Designing a nanobody against vaccinia virus uncharacterized protein 17

The surface that the nanobody covered on uncharacterized protein 17 of vaccinia virus was made of short helices and the loops beside them, where leucine, valine and aromatic side chains lay among polar and charged groups. All structures and binding changes described here were computed, and none was checked by measurement.

Target sequence: MFDYLENEEVALDELKQMLRDRDPNDTRNQFKNNALHAYLFNEHCNNVEVVKLLLDSGTNPLRKNWRQLPH

Starting nanobody: AVQLQASGGGFVQPGGSLRLSCAASGFTGEIIGVGWFRQAPGKEREFVSYIFIKVGYGYYEDSVKGRFTISRDNSKNTVYLQMNSLRAEDTATYYCAALTYDSRTREGYAYWGQGTQVTVSS

Folding the sequences together gives this model.
């Protein structure tokens, strides 16, 4: 799911199918991105309906690891 | 130098309106999101609203839905928070924060601006 969201042109019906048995709030250890953050970093991030679907699935838009910055 | 400037605060009566601005300068990477947060004296900083810059979609904390509207200008360097139907509990210092992304390191960075005071009082 995360590689799809980060790299591909995302289709809503494909994402809905993936979300049936996957947790969009799971994070990758290295980047601590949830599914919404993975999509937001995609160069093909152009579909507001994908953002809405992820939010409606309970994905947290705020990244906790961002509080570790200013750098 | 990277800078976020929050402005537009002031004194207003209950039911009144204010528009906050968050102006970004000195950023070399893409700003992927801008959020508004607020902190009243003796309270923790709380989330208010966030805009996903690439898609122009605003997301709101429940207590402000229908009253506040977040938007961006055409340059995507300035974000606005239109605050309508203001209440005493909206009194706080308001801060904006920008999220950037570095595709080489695959890391996000948050930058915080100075606060602007909003006071809602009869």
């Amino acid at each position: 799911m995360f590689d799809y969201l980060e790299n591909e042109e995302v289709a809503l019906d494909e994402l809905k199918q993936m979300l049936r048995d996957r947790d969009p709030n799971d994070t990758r250890n290295q980047f601590k991105n949830n599914a919404l953050h993975a999509y937001l970093f995609n160069e093909h991030c152009n579909n507001v309906e994908v953002v809405k679907l992820l939010l409606d699935s309970g994905t947290n838009p705020l990244r906790k690891n961002w509080r570790q910055l200013p750098h | 130098a990277v800078q976020l400037q929050a402005s537009g605060g002031g004194f207003v009566q209950p039911g009144g309106s204010l528009r906050l601005s968050c102006a970004a300068s000195g950023f070399t990477g893409e700003i992927i999101g801008v959020g508004w947060f607020r902190q009243a004296p003796g309270k923790e900083r709380e989330f208010v609203s966030y805009i996903f810059i690439k898609v122009g979609y605003g997301y709101y904390e429940d207590s402000v839905k229908g009253r506040f509207t977040i938007s961006r200008d055409n340059s995507k360097n300035t974000v606005y928070l239109q605050m309508n139907s203001l209440r005493a509990e909206d009194t706080a210092t308001y801060y904006c924060a920008a999220l950037t992304y570095d595709s080489r390191t695959r890391e996000g960075y948050a930058y915080w601006g100075q606060g602007t005071q909003v006071t809602v009082s009869s």

Residues are numbered sequentially along each chain, not by an antibody scheme. At the start, the binder's second binding loop (CDR2) laid Phe52, Val55, Tyr57 and Tyr59 across a patch that included target Leu40, Val48, Leu55 and Pro61. CDR1 touched target Phe41, and CDR3 reached target Glu6, Phe41 and Trp66. Each round made replacements in the best binder so far, called the baseline.

Round 1 changed Lys54 to Leu in CDR2, with Thr105 to Met, Ala110 to Phe and Tyr111 to Met in CDR3. The variant was predicted to bind about as well as the baseline. Lys54 had hydrogen bonded to the backbone of target Leu40 and Asn42, and Ala110 had rested on target Trp66, while the other two made little or no contact. The variant could not be placed reliably on the target, so contacts did not explain the tie. The starting design stayed.

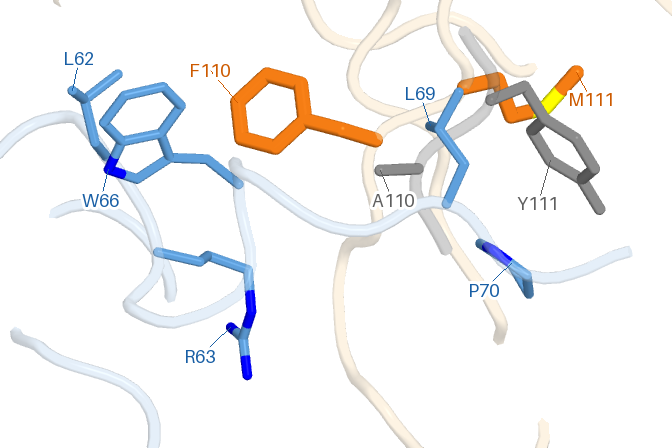
Ala110 to Phe and Tyr111 to Met near target Arg63, Trp66 and Leu69, with old side chains gray, new ones orange and target residues blue. Here and below, any dashes link polar atoms that lie close in one sampled model; the description keeps to bonds found in a majority of the models.

Round 2 changed Leu99 to Met in CDR3, and the computed verdict was favorable. Leucine had touched target Trp66, whereas methionine reached target Phe41 as well. Its longer, flexible side chain may have fitted better between the aromatic rings. Although binder Lys54 lost its hydrogen bond to target Leu40, Met99 was carried forward.

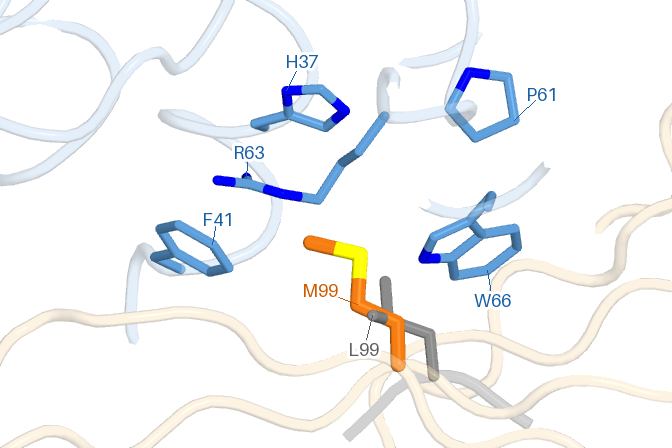
Leu99 to Met, with target His37, Phe41 and Trp66.

Round 3 changed Gly108 to Thr in CDR3, giving a weaker predicted binder than the baseline. Glycine had only grazed target Phe41, while threonine lay against it and hydrogen bonded to target Arg63. Some contacts formed elsewhere, but binder Phe37, Tyr50 and Trp112 lost theirs with target Leu62, Pro61 and Gln68, respectively. The local gain may have cost a good fit farther away, and the replacement was dropped.

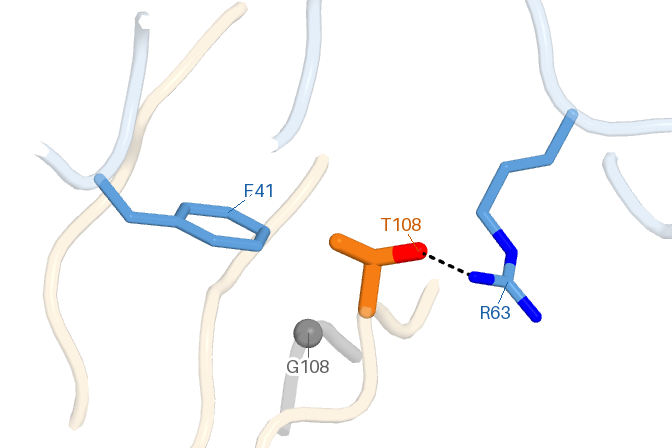
Gly108 to Thr, with target Phe41 and Arg63.

Round 4 changed Tyr59 to Phe in CDR2, and of the two designs the baseline was modelled as the better binder. Tyrosine had lain against target Leu55, Asn60 and Pro61. Phenylalanine lacks only the hydroxyl, which may have suited this partly polar spot, but there was no dependable model of the new complex to show it. Tyr59 stayed.

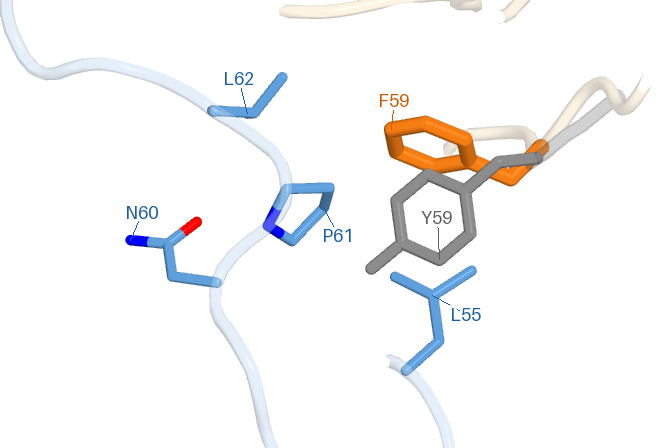
Tyr59 to Phe, with target Leu55, Asn60 and Pro61.

Round 5 changed Ile32 to Leu in CDR1, along with Lys54 to Val, Val55 to Trp and Ala110 to Trp. The variant ranked far below the baseline in predicted binding. The original residues had met target Phe41, the Asn42 backbone, Asn46 and Val48, and Trp66, and the new contacts were uncertain. Two tryptophans in place of small residues may have crowded the interface, but no single replacement could be blamed. None was kept.

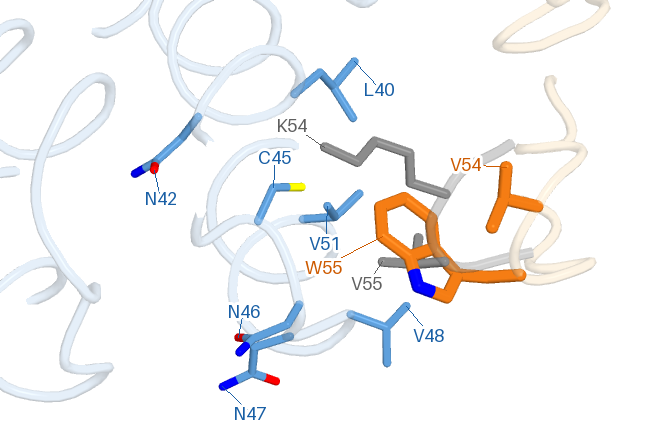
Val55 to Trp and Lys54 to Val, with target Asn42, Cys45, Asn46 and Val48.

Round 6 changed Ser103 to Arg in CDR3, which was expected to raise affinity slightly. Serine had made no lasting contact. Arginine hydrogen bonded to the backbone of target Phe41 and lay against target Glu43, so its length and positive charge plausibly suited this acidic edge. Arg103 entered the baseline.

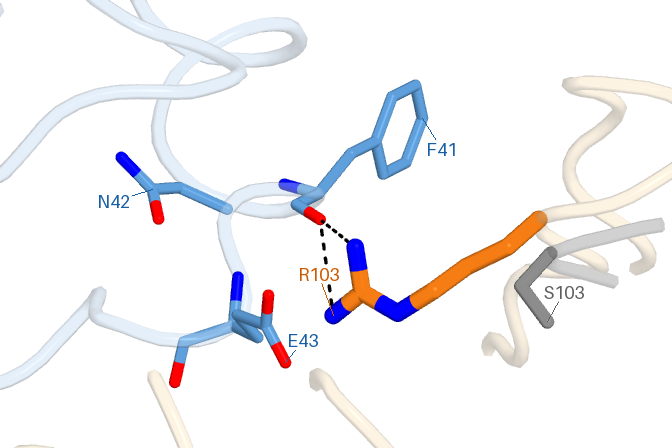
Ser103 to Arg, with target Phe41, Asn42 and Glu43.

Round 7 changed Arg103 to Met, and the variant was predicted to bind worse. The contacts with target Phe41 and Glu43 disappeared, and gains elsewhere, such as binder Tyr50 meeting target Leu62, did not compensate. Methionine is long but its side chain is uncharged and cannot donate a hydrogen bond, which suggested that length alone was not enough. Arg103 stayed.

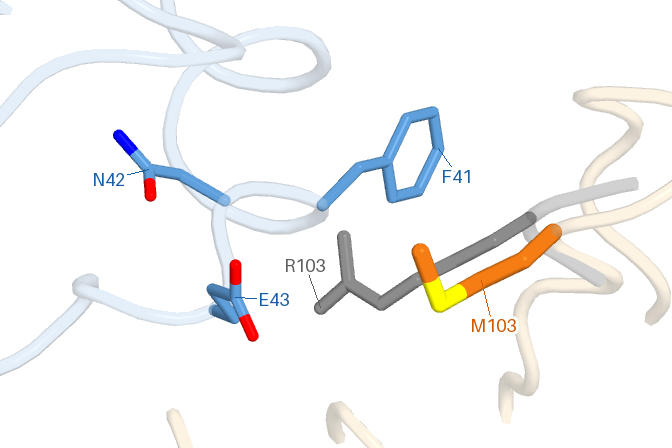
Arg103 to Met, with target Phe41, Asn42 and Glu43.

Round 8 changed Phe52 to Leu in CDR2, and the computed verdict was strongly unfavorable. The ring had covered a hydrophobic patch of target Leu36, Leu40, Val51, Leu55 and Pro61. In this baseline, the smaller leucine may have left the patch poorly filled, although the variant's position on the target was unresolved. The replacement was dropped.

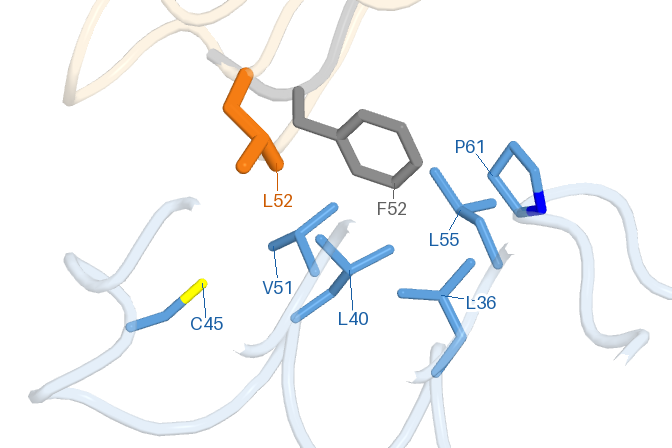
Phe52 to Leu, with target Leu36, Leu40, Val51, Leu55 and Pro61.

Round 9 changed Ile32 to Val, giving a predicted binder about as good as the baseline. The side chain's contact moved from target Phe41 to Leu40. Binder Arg45 picked up target Gln68 and Pro70, while binder Lys54 lost its hydrogen bond to target Asn42. A slightly smaller hydrophobic residue seemed tolerable here, but it brought no advantage and Ile32 stayed.

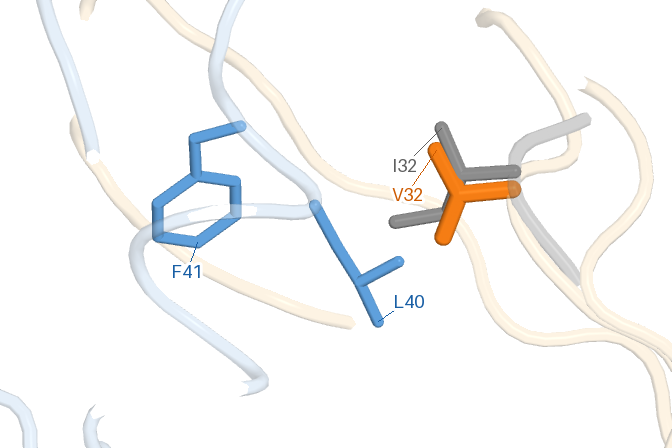
Ile32 to Val, with target Leu40 and Phe41.

Round 10 changed Gly33 to Gln in CDR1, Gly58 to Thr in CDR2, and Gly108 to Thr and Ala110 to Tyr in CDR3. Neither variant nor baseline was modelled as clearly the better binder. Where the glycines had made little or no contact, Gln33 reached target Trp66 and the Pro61 backbone, Thr108 met target Phe41, and Thr58 found no partner. Tyr110 kept alanine's contact with target Trp66, spread onto its neighbors and hydrogen bonded to target Arg63. However, the binder shifted, taking its Phe52 and Tyr59 off target Leu55 and its Phe47 off target Leu62. Gains and losses apparently cancelled, and the baseline stood.

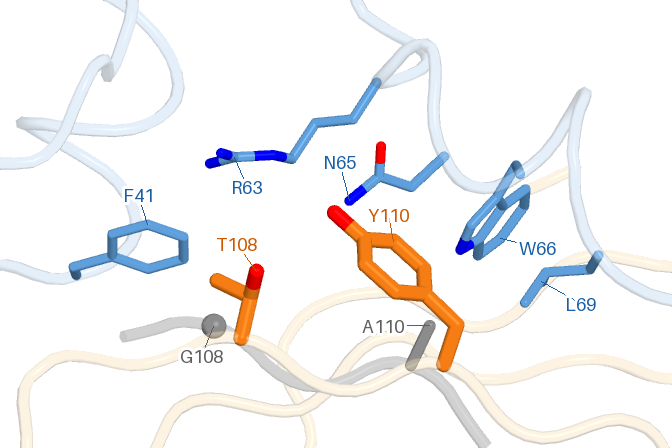
Ala110 to Tyr and Gly108 to Thr, with target Phe41, Arg63 and Trp66.

Round 11 changed Lys54 to Gln, Val55 to His, Met99 to Phe and Ala110 to Val. Predicted binding fell far below that of the baseline. Lys54 had bonded to the backbone of target Asn42 and Glu43, Val55 had touched target Asn46 and Val48, and the other two had rested on target Trp66. Disturbing both regions at once may have been too much, but without a trustworthy structure the cause remained open. All four were discarded.

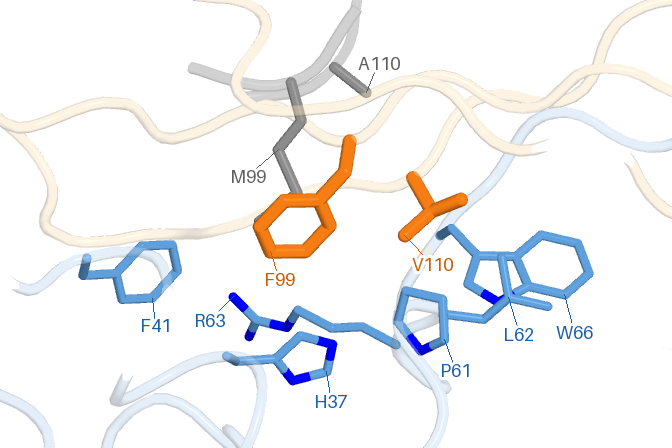
Met99 to Phe and Ala110 to Val, with target Phe41, Arg63 and Trp66.

Round 12 changed Gly35 to Leu in CDR1, which was expected to lower affinity. Leucine reached target Trp66 from a position that had made no steady contact. Meanwhile, binder Tyr50 and Tyr59 lost target Pro61 and Asn60, respectively, and binder Arg103 traded its hydrogen bond to target Phe41 for a salt bridge with target Glu43. The added bulk may have displaced useful contacts, and Gly35 stayed.

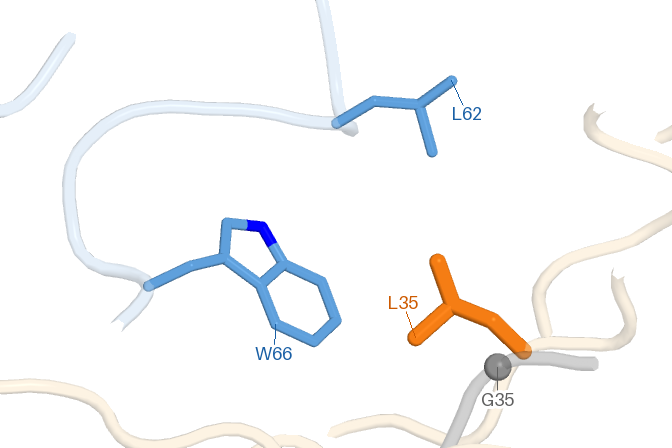
Gly35 to Leu, with target Leu62 and Trp66.

Round 13 changed Phe52 to Asp and Lys54 to Thr in CDR2, with Tyr101 to Leu and Arg106 to Trp in CDR3. The variant was predicted to bind far worse. Its contacts could not be established, but it put a charge where Phe52 had faced the hydrophobic patch and removed the lysine that had bonded to the target backbone. It also removed the groups through which Tyr101 and Arg106 had held target Glu6. Any of these could have contributed, and none was kept.

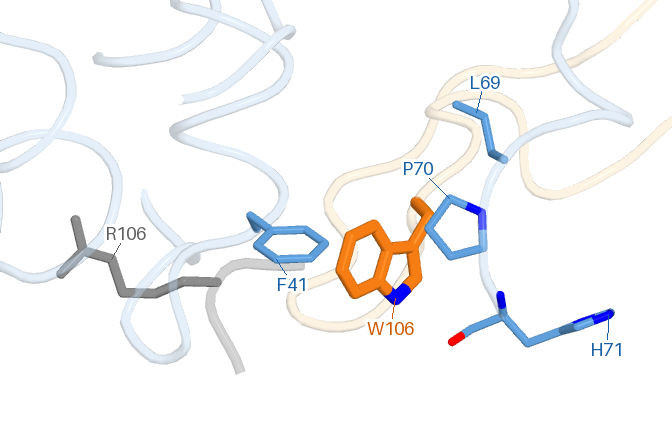
Arg106 to Trp, with the old binder laid onto the new pose and target Phe41, Leu69, Pro70 and His71 drawn.

Round 14 changed Gly33 to Gln, Phe52 to Leu, Gly108 to Thr and Ala110 to Tyr, and the computed verdict was favorable. Gln33 gained contact with target Pro61 and Trp66, Thr108 met target Phe41, and Tyr110 hydrogen bonded to target Arg63 while staying on Trp66. Leu52 kept only target Leu40 and Pro61 from the patch that phenylalanine had covered. Binder Tyr59 left the interface, while binder Tyr50, Lys54 and Val55 gained target Leu62, Leu40 and Val51, respectively. All four replacements were carried forward.

Leu52 and Thr108 had each lowered predicted binding when tried alone. This variant differed from the neutral one of round 10 only in having Leu52 and keeping Gly58, so a smaller residue at 52 may have helped the binder settle once the new CDR1 and CDR3 contacts were present.

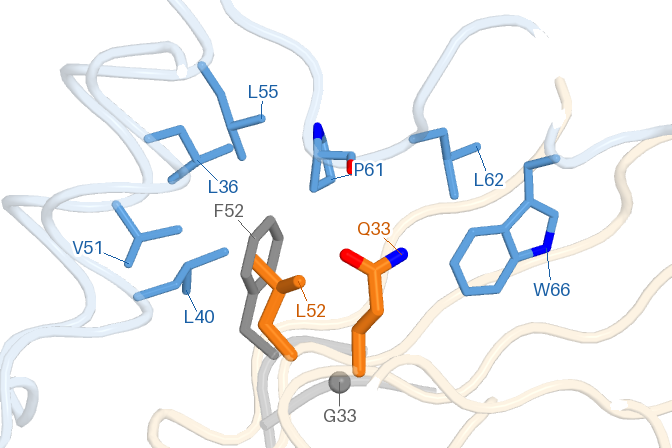
Phe52 to Leu and Gly33 to Gln, with target Leu40, Leu55, Pro61 and Trp66.

Round 15 changed Arg106 to Tyr, giving a weaker predicted binder than the new baseline. Arginine had formed a salt bridge with target Glu6 and leaned on target Phe31, whereas tyrosine merely brushed Phe31. New hydrogen bonds from binder Gln33 and Arg45 apparently could not make up for the lost charge pair. Arg106 stayed.

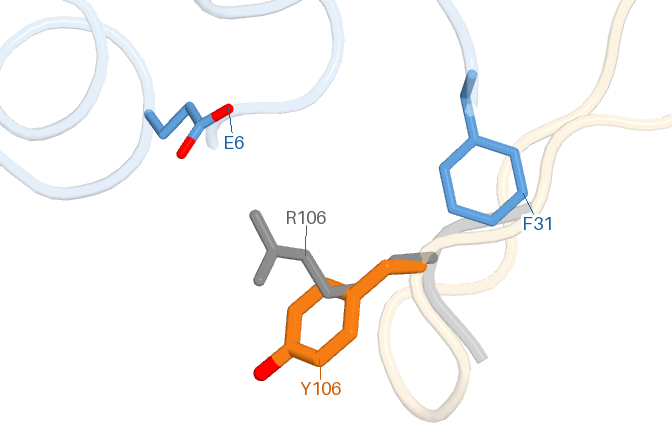
Arg106 to Tyr, with target Glu6 and Phe31.

Round 16 changed Ile32 to Glu, and the baseline was modelled as by far the better binder of the two. Isoleucine had nestled against target Leu40 and Phe41. No reliable arrangement emerged for the variant, but the cost of burying a carboxylate against these nonpolar side chains was a likely reason, consistent with the earlier tolerance of valine. Ile32 stayed.

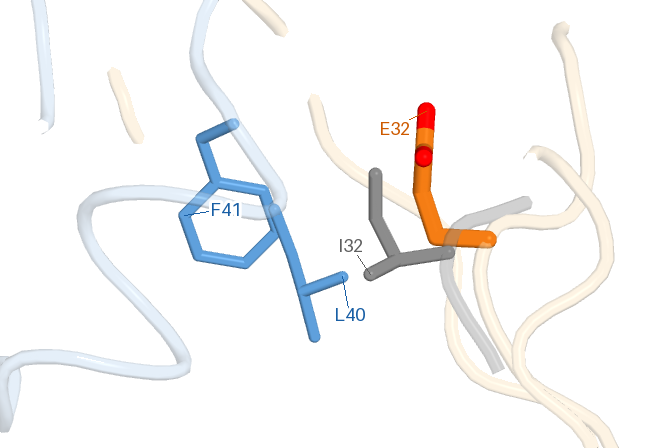
Ile32 to Glu, with target Leu40 and Phe41.

The best design overall came from round 14 and carried Gly33 to Gln, Phe52 to Leu, Leu99 to Met, Ser103 to Arg, Gly108 to Thr and Ala110 to Tyr. It was predicted to bind far better than the starting nanobody, with moderate confidence in the modelled interface.

Final nanobody: AVQLQASGGGFVQPGGSLRLSCAASGFTGEIIQVGWFRQAPGKEREFVSYILIKVGYGYYEDSVKGRFTISRDNSKNTVYLQMNSLRAEDTATYYCAAMTYDRRTRETYYYWGQGTQVTVSS

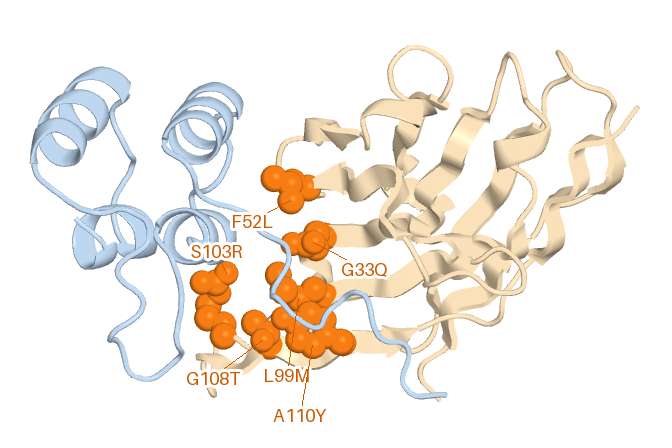
The whole final complex, with the target pale blue, the binder pale orange and side chains that differ from the start as orange spheres.

The predictions favored a binder that covered target Leu40, Phe41, Pro61 and Trp66 with mostly nonpolar side chains. That meant Ile or Val at binder position 32, a flexible Met at 99, and Gln33, Leu52, Thr108 and Tyr110 as a set, with binder Val55 and Tyr57 covering the helix around target Val48. At the edges they favored long, positive side chains: Arg106 for target Glu6 and, more modestly, Arg103 beside target Glu43. Binder Lys54 repeatedly bonded to the target backbone, although it was never replaced alone and one variant without it tied. The predictions argued against a negative charge at 32, leucine's bulk at 35, loss of the Tyr59 hydroxyl, loss of either arginine, and Leu52 or Thr108 without their partners. Added contacts at one position were not enough to raise predicted binding, since the result also depended on how the rest of the binder sat.